Designing a nanobody against a DUF2267 domain-containing protein from Actinomycetes

Our target is a DUF2267 domain-containing protein from Actinomycetes, and the sequence shown may be only one domain of it.

The target sequence is: MGDKQFFRKVAELSGLTVEEAADATRATLECLGSRLSSGERRYLVEHLHEGLRDAVPVDGNGRMQCFGLPELLRRVHQRTGLNDRDTESGVRGVLTALREDLGAEVFDHVMQQVPNEFRAMARVRAAA

The site we care about is formed mostly by helices, with L69, P70, L73, H77, D84, T87, E88, R92, R99, D108, N116, E117, R119, A120 and M121, and it continues into a loop with R123, V124 and R125. It therefore offers the binder greasy side chains, acids and a good number of arginines.

The binder is a nanobody, a single antibody domain with three variable loops, CDR1, CDR2 and CDR3. Residues are numbered sequentially along each chain, not by an antibody scheme.

The starting nanobody, our first template, is: QVKLQESGGGLVQPGGSLRLSCASSVPLSSFVNMGWYRQAPGKQRELVAGIDYDGFTDYADSVKGRFTISRDDAKNTVFLQMNSLTTEDTAVYYCNAFQIVGLDVYNYWGQGTQVTVSS

Backbone model:
């Protein structure tokens, strides 16, 4: 889906405005990308819509960083200026929308490199 | 303060069944997610099954079709029904749940219950 449609989905899932959803999306993708190996970053980028790819760090400045969900939340909070409740809702909305957009196979592949609580933030009901 | 207590482990023959329980000292609705993890000797702890606050379930590929996670909010308990057990299912099984308060994440683990599948 296109980046504007993605941001609207995040806004719907999180209760944020579309502009806030865009900010949360970019911050979450940047943080997620920095948590992944360079190979997994490339895999993620290959499956993202072009308008979202710029948020994922692909340059060689940083290596894979090791952090969990609390640090992800703190970074998104700092980058977006959202309060604690909206930060949590935004990150949850982004990860949920990402799982829906990428599909379970791609999303689960990416999630293998991060703590389980990242995957647990995404809410996808399996169709019967 | 939050306590998780597993029960229902034991020794079972291949092809047998066990039902694990995880009792919570607080209402299950306070958790973002609950689940079962297992760790066999010399291996990393792995997700077995998870269930979130609105009923989404998730399973490791190795247990799909054999294991079923469920919850009983009135009893503050999560269950793992394990059928068609094999020796590969031998492990310590841990109950897990987490909460998010502000920007803090609080992970809770039970002490584990041993499941041994052996003839």
């Amino acid at each position: 889906m296109g980046d504007k449609q993605f941001f609207r989905k995040v806004a719907e899932l999180s209760g944020l405005t579309v502009e806030e959803a865009a900010d949360a999306t970019r911050a979450t993708l940047e943080c997620l990308g920095s948590r992944l190996s360079s190979g997994e970053r490339r895999y993620l980028v290959e499956h993202l819509h072009e308008g979202l790819r710029d948020a994922v760090p692909v340059d060689g400045n940083g290596r894979m960083q090791c952090f969990g969900l609390p640090e992800l939340l703190r970074r998104v909070h700092q980058r977006t200026g959202l309060n604690d409740r909206d930060t949590e809702s935004g990150v949850r909305g982004v990860l949920t929308a990402l799982r829906e957009d990428l599909g379970a196979e791609v999303f689960d592949h990416v999630m293998q490199q991060v703590p389980n609580e990242f995957r647990a933030m995404a809410r996808v009901r399996a169709a019967a | 303060q939050v306590k998780l207590q597993e029960s229902g482990g034991g020794l079972v023959q291949p092809g047998g069944s066990l039902r694990l329980s995880c009792a919570s000292s607080v209402p299950l609705s306070s958790f973002v997610n609950m689940g079962w993890y297992r760790q066999a000797p010399g291996k990393q702890r792995e997700l077995v099954a998870g269930i979130d606050y609105d009923g989404f379930t998730d399973y490791a590929d190795s247990v799909k079709g054999r294991f079923t996670i469920s919850r009983d909010d009135a009893k503050n308990t999560v269950f793992l029904q394990m059928n068609s057990l094999t020796t590969e299912d031998t492990a310590v099984y841990y109950c897990n749940a987490f909460q998010i308060v502000g920007l803090d994440v609080y992970n809770y683990w039970g002490q584990g219950t041993q499941v041994t599948v052996s003839s």

Everything that follows was judged by computer modelling: the structures and the binding effects are predictions, and none has been measured. Each variant is compared with the template of the moment, and replaces it only if predicted binding improves. The first template has no reliably modelled pose, so at first we cannot say what its residues touch.

We begin with D58Q + I100H. D58 is in CDR2 and I100 in CDR3. One change removes a negative charge, and the other swaps a greasy side chain for a more polar ring. Predicted binding is reduced, and the template stays. The variant has no dependable pose either, so the contacts cannot explain the result.

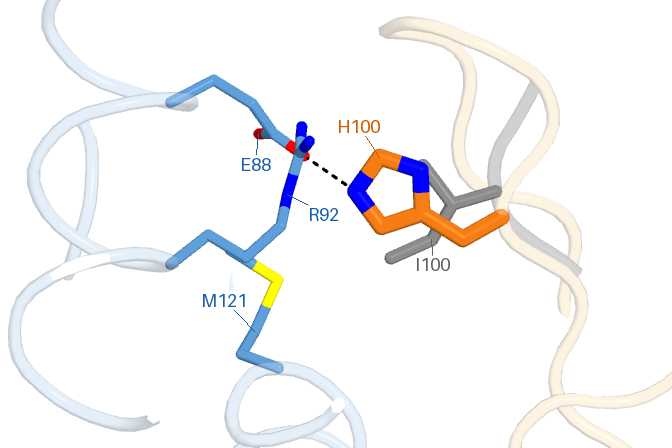
I100H with the old binder laid onto the new pose, near the target's E88, R92 and M121; the old side chain is gray, the new one orange and the target's residues blue. Here and below, any dashes link polar atoms that lie close in one sampled model; the description keeps to bonds found in a majority of the models.

Next comes Y53E + G55I + L103I. Y53 and G55 are in CDR2, L103 in CDR3. The first change trades an aromatic ring for an acid, the second adds bulk, and the third only reshapes a greasy side chain. This variant is also predicted to diminish binding, and the template is kept. With no trustworthy contacts before or after, the three changes cannot be told apart.

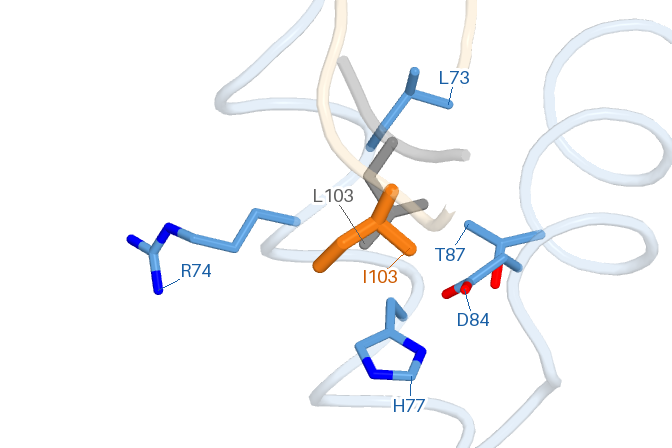
L103I, with the target's L73, R74, H77, D84 and T87.

N33S + D58Y + L103H touches all three loops: N33 is in CDR1, and the other two positions we have met. Serine is smaller than asparagine, tyrosine replaces an acid, and histidine replaces a greasy leucine. Predicted binding is again reduced, so nothing is carried forward. The pose remains uncertain, and so does the cause.

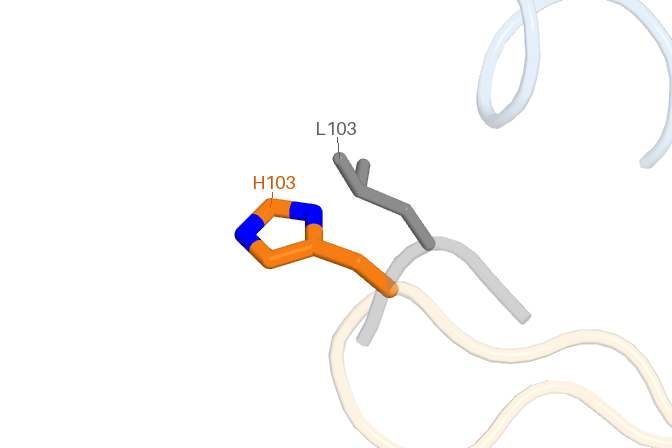
L103H with the old binder laid onto the new pose; no target residue is close enough to be drawn.

F56Y + I100V is gentler. F56, in CDR2, gains a hydroxyl, while I100 becomes a slightly smaller greasy residue. Even so, the model expects weaker binding, and the template stands. The contacts are still unresolved, so neither change can be blamed.

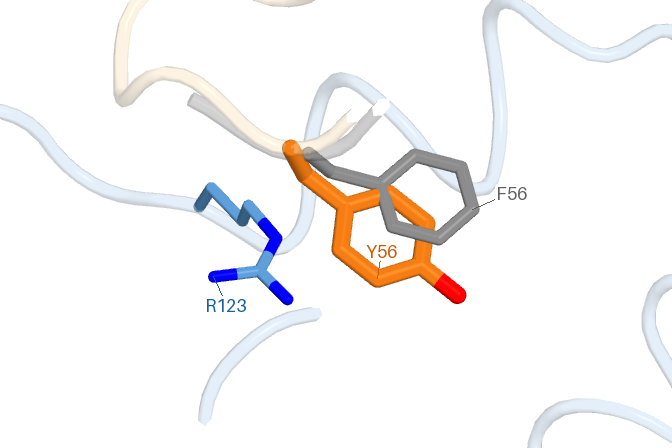
F56Y with the old binder laid onto the new pose, near the target's R123.

Now F56Y returns with a different partner, N107H in CDR3: F56Y + N107H. Predicted binding is improved, and both changes enter the template. A usable pose appears as well. Y56 lies against the target's R123 and R125 and hydrogen-bonds to R125, while H107 rests on E117. A polar aromatic ring probably suits the arginines, but the pair was tested together, so the credit is shared.

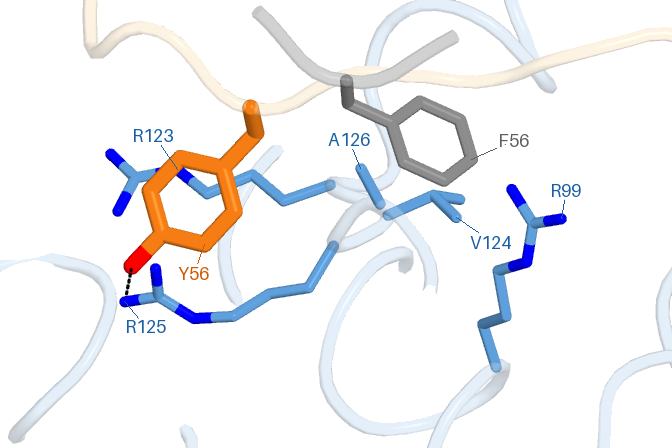
F56Y, with the target's R99, R123, V124, R125 and A126.

With contacts to read, consider I100R + V105K, both in CDR3. In the template, I100 sits against the target's L73, E88 and M121, and V105 against L69 and P70. Predicted binding is strongly reduced, the template is unchanged, and the new side chains have no reliable contacts. The likely reason is that two charged side chains replace greasy ones beside largely greasy neighbors.

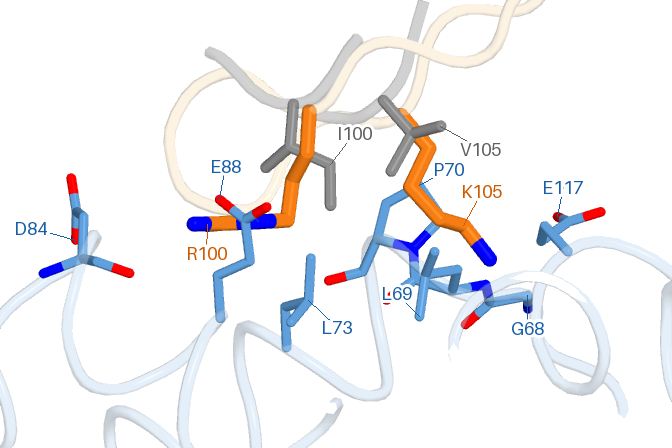
I100R and V105K, the variant laid onto the earlier design's pose, with the target's G68, L69, P70, L73, D84, E88 and E117.

S30R + Q99E + G102R works at the margins. S30 in CDR1 and Q99 in CDR3 have no lasting contact with the target, and G102 in CDR3 only grazes D84. This variant is predicted to diminish binding, and the template remains. No confident contacts replace the old ones, and the old ones were too slight to explain the drop.

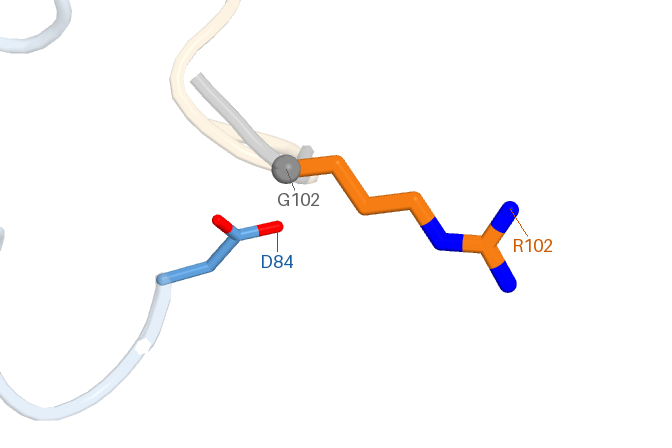
G102R, with the target's D84.

N33D + Y53R + L103M goes to busier positions. N33 rests on the target's A120. Y53 lies on R92 and hydrogen-bonds to R123. L103 nestles among L73, R74, H77, D84 and T87. Predicted binding falls sharply, and the template holds. The new contacts are unresolved. Methionine is still greasy, so polarity alone does not account for the result, and the three effects stay tangled.

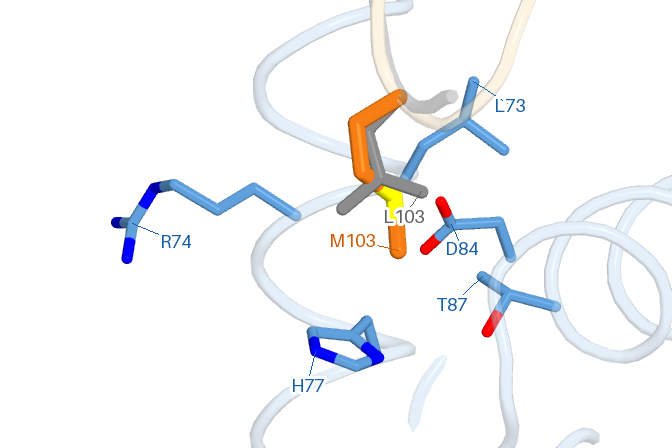
L103M, with the target's L73, R74, H77, D84 and T87.

Y53K + V101P + G102R again removes Y53, with its contacts to R92 and R123. V101, in CDR3, has no steady contact, and G102 still only brushes D84. This variant is predicted to boost binding by a large margin, and all three changes join the template. Yet K53 and P101 make no steady contact, and R102 touches D84 only slightly. The gains lie elsewhere: the binder's L47 and D54 now rest on the target's R119 and R123, and the backbone of Y59 hydrogen-bonds to R119. In exchange, L103 leaves R74, and D104 loses its salt bridge to that residue. The direct contacts do not explain the improvement; a shift in the overall pose may contribute.

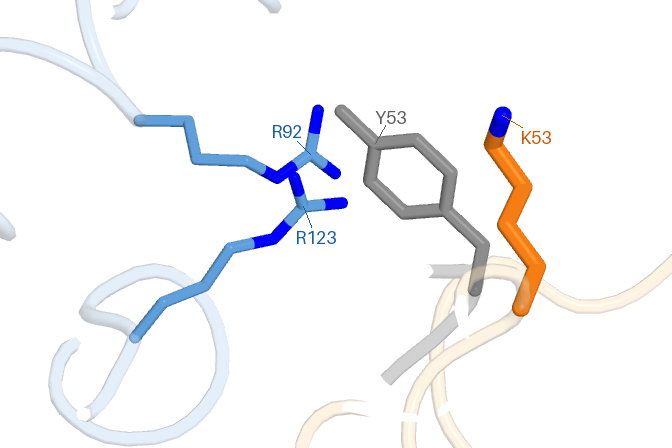
Y53K, with the target's R92 and R123.

From this new template we try L103R + V105I. L103 now packs among the target's L73, H77, D84 and T87, and V105 still covers L69 and P70. Predicted binding is greatly reduced, and the template stays. No new contacts can be trusted. Arginine's charge and size probably fit poorly where leucine sat, though the added bulk of V105I may contribute too.

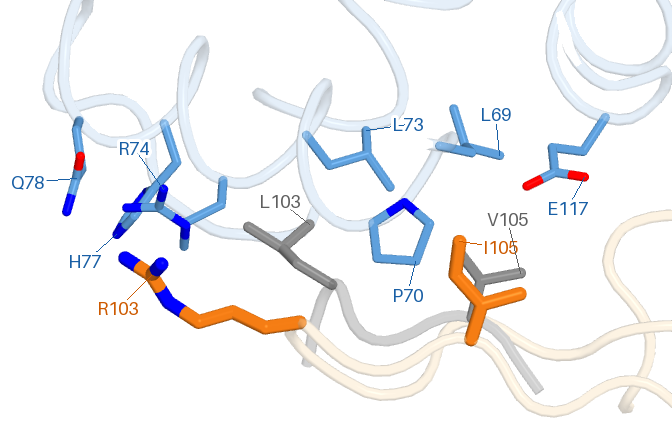
L103R and V105I, the variant laid onto the earlier design's pose, with the target's L69, P70, L73, R74, H77, Q78 and E117.

Y59D + V105L pairs a CDR2 change with another greasy swap. Y59 gives the target's R119 a hydrogen bond from its backbone, and V105 covers L69 and P70. The model predicts a large loss of binding, so neither change is kept. This pose can be read: D59 forms a salt bridge with R125, D52 forms one with R92, and D58 rests on V124. But Y59's bond to R119 is gone, D54 no longer packs on R123, and L105 touches P70 and E117 rather than L69. New salt bridges evidently do not guarantee a better prediction; leucine's extra size may disturb the fit beside L69.

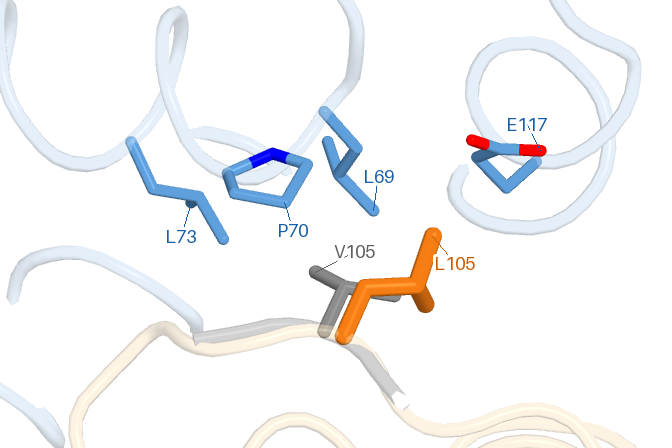
V105L, with the target's L69, P70, L73 and E117.

N33I + Y56K + F98A changes three contact residues. N33 sits on the target's A120, Y56 on R123 and R125, and F98, in CDR3, on E117 and A120. Predicted binding drops severely, and the template survives. The replacements have no confident contacts. One plausible factor is that lysine brings positive charge towards two arginines, while alanine gives up the bulk of an aromatic ring.

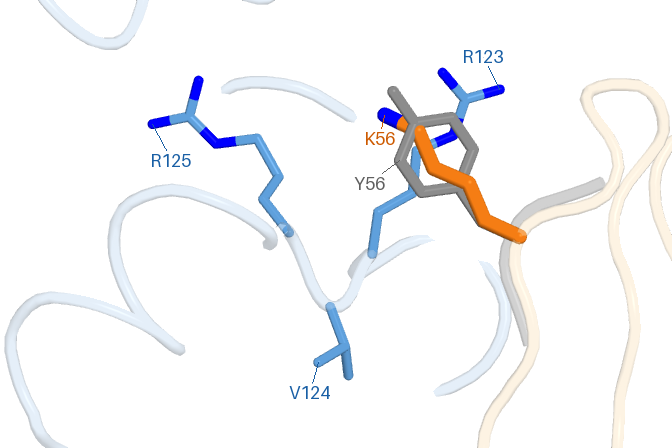
Y56K, the variant laid onto the earlier design's pose, with the target's R123, V124 and R125.

D52R + D54Q stays in CDR2. Both aspartates form salt bridges with the target's R123, and D54 also packs on it. Predicted binding is heavily reduced, and the aspartates remain in the template. The new contacts are unclear, but the charges offer a likely reason: two negative groups facing an arginine are lost, and one becomes positive.

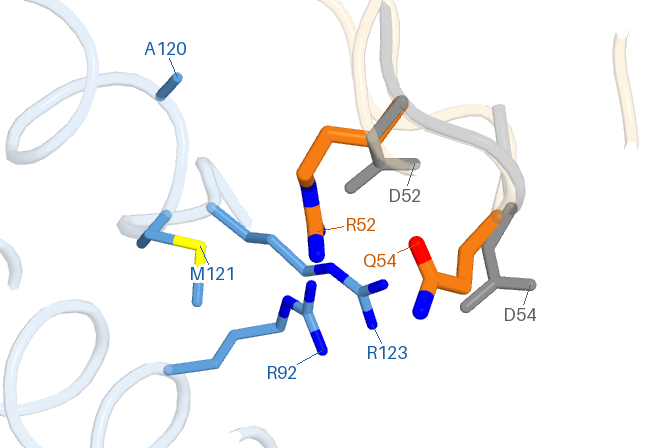
D52R and D54Q, the variant laid onto the earlier design's pose, with the target's R92, A120, M121 and R123.

V32I + Y56F is subtle. V32, in CDR1, lightly touches the target's E88, R92 and M121, and Y56 lies on R123 and R125. Predicted binding is reduced, though less drastically than in the last few variants, and the template is kept. I32 packs more firmly on E88 and R92, F56 keeps both arginines, and D52 gains a salt bridge with R92, while I100 loses E88. Removing the tyrosine's polar hydroxyl may matter, but the contacts do not settle it.

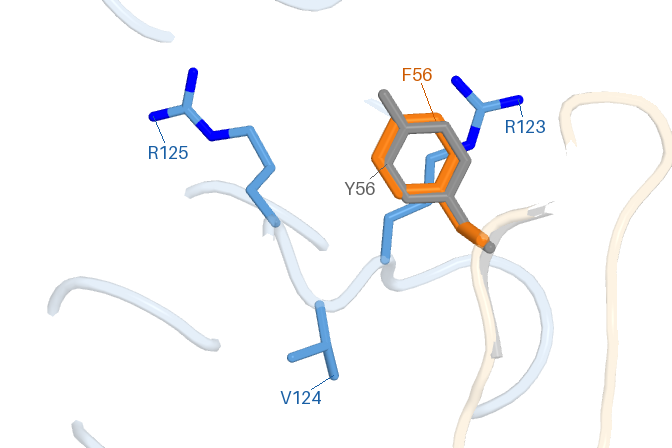
Y56F, with the target's R123, V124 and R125.

D52F + D54T + I100Y revisits the aspartates that hold R123, along with I100, which sits against the target's L73, E88 and M121. The predicted loss is large, and the template does not move. No reliable contacts form. Losing both negative charges opposite R123 is again a reasonable suspect, with I100Y as a possible accomplice.

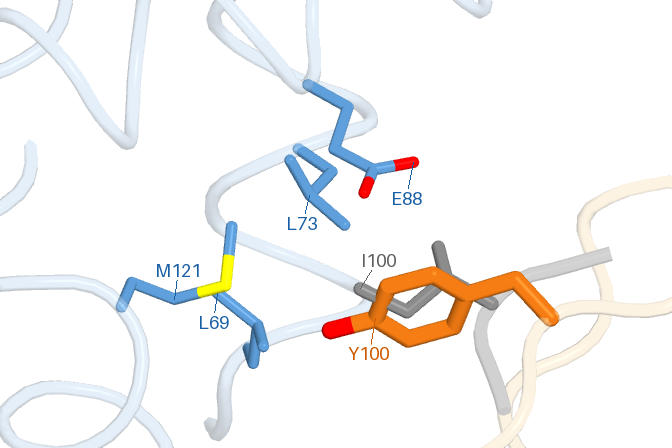
I100Y, the variant laid onto the earlier design's pose, with the target's L69, L73, E88 and M121.

N33T + F98Y looks modest on paper. N33 rests on the target's A120, and F98 on A120 and E117. Still, predicted binding is far lower, and both original residues stay. The new contacts are not resolved, and nothing in the old ones explains why such small changes cost so much.

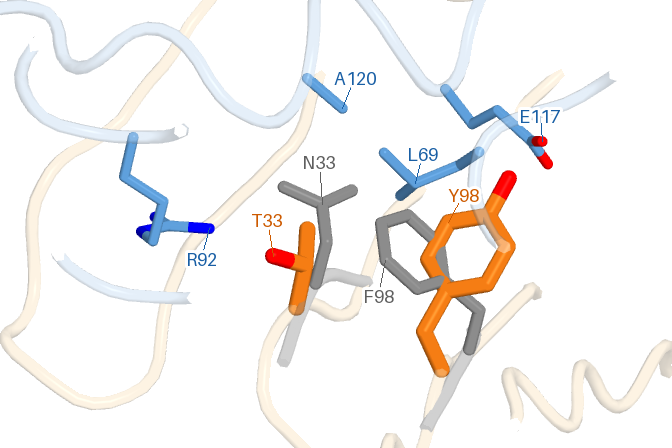
F98Y and N33T, with the target's L69, R92, E117 and A120.

V32F + T57E + V105P spans CDR1, CDR2 and CDR3. V32 has its light contacts with the target's E88, R92 and M121, T57 just reaches V124, and V105 covers L69 and P70. This variant is predicted to diminish binding strongly, and the template is retained. There are no dependable new contacts. Phenylalanine's much larger size may crowd the spot where valine sat, but the other two changes could be equally responsible.

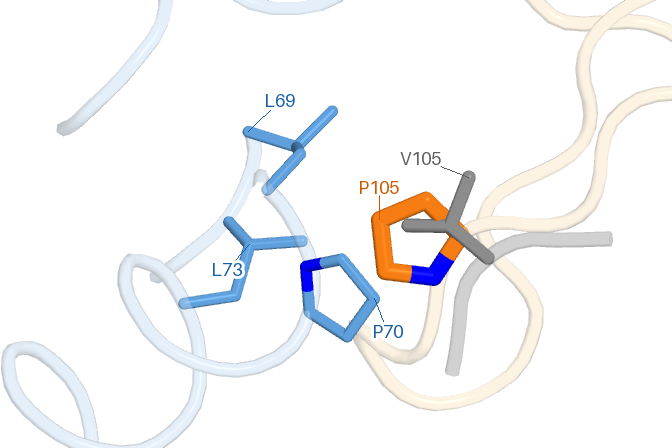
V105P, the variant laid onto the earlier design's pose, with the target's L69, P70 and L73.

Last, D54Y + V105A + H107N. D54 packs on the target's R123 and forms a salt bridge with it, V105 covers L69 and P70, and H107 hydrogen-bonds to E117. Predicted binding is again much reduced, and the template stands. The replacements show no confident contacts. The lost negative charge at 54 and the smaller greasy surface at 105 are both likely contributors.

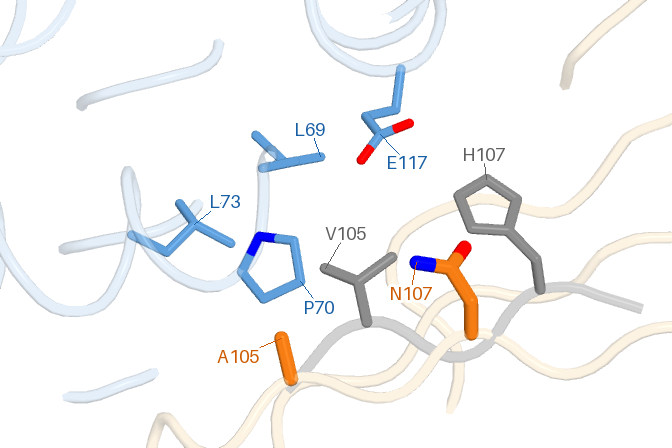
V105A and H107N, with the target's L69, P70, L73 and E117.

So the best design is the variant that brought in Y53K + V101P + G102R, on top of F56Y + N107H. Its predicted binding is far better than the starting nanobody's, and its modelled interface carries moderate confidence.

The final sequence is: QVKLQESGGGLVQPGGSLRLSCASSVPLSSFVNMGWYRQAPGKQRELVAGIDKDGYTDYADSVKGRFTISRDDAKNTVFLQMNSLTTEDTAVYYCNAFQIPRLDVYHYWGQGTQVTVSS

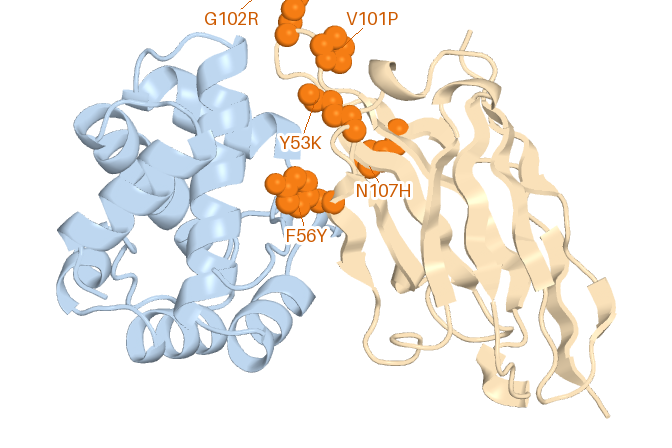
The whole final complex, with the target pale blue, the binder pale orange, and the side chains that differ from the start shown as orange spheres.

What does this target want from a binder? On the greasy side of the site, the predictions favor I100 against L73, E88 and M121, L103 among L73, H77, D84 and T87, and V105 over L69 and P70. Every replacement tried at these three positions came in a variant with reduced predicted binding, including other greasy residues, so size and shape seem to matter as well as polarity. Charged side chains are best avoided there.

On the arginine side, the predictions favor negative charge in CDR2. D52 and D54 pair with R123, and D58 forms salt bridges with R99 and R119. Y56 adds an aromatic surface over R123 and R125; a lysine there looks unwise, and phenylalanine did no better. Between these two regions, N33 and F98 meet A120, F98 also meets E117, and H107 hydrogen-bonds to E117. Changes at N33 and F98 always accompanied a predicted loss, though never alone.

Two cautions remain. The binder's D61 sits close to the target's D108, a pairing of like charges that may be worth relieving, though no variant tested it. And most changes came in groups, so these preferences belong to positions seen in company, and single changes would be the cleanest way to test them.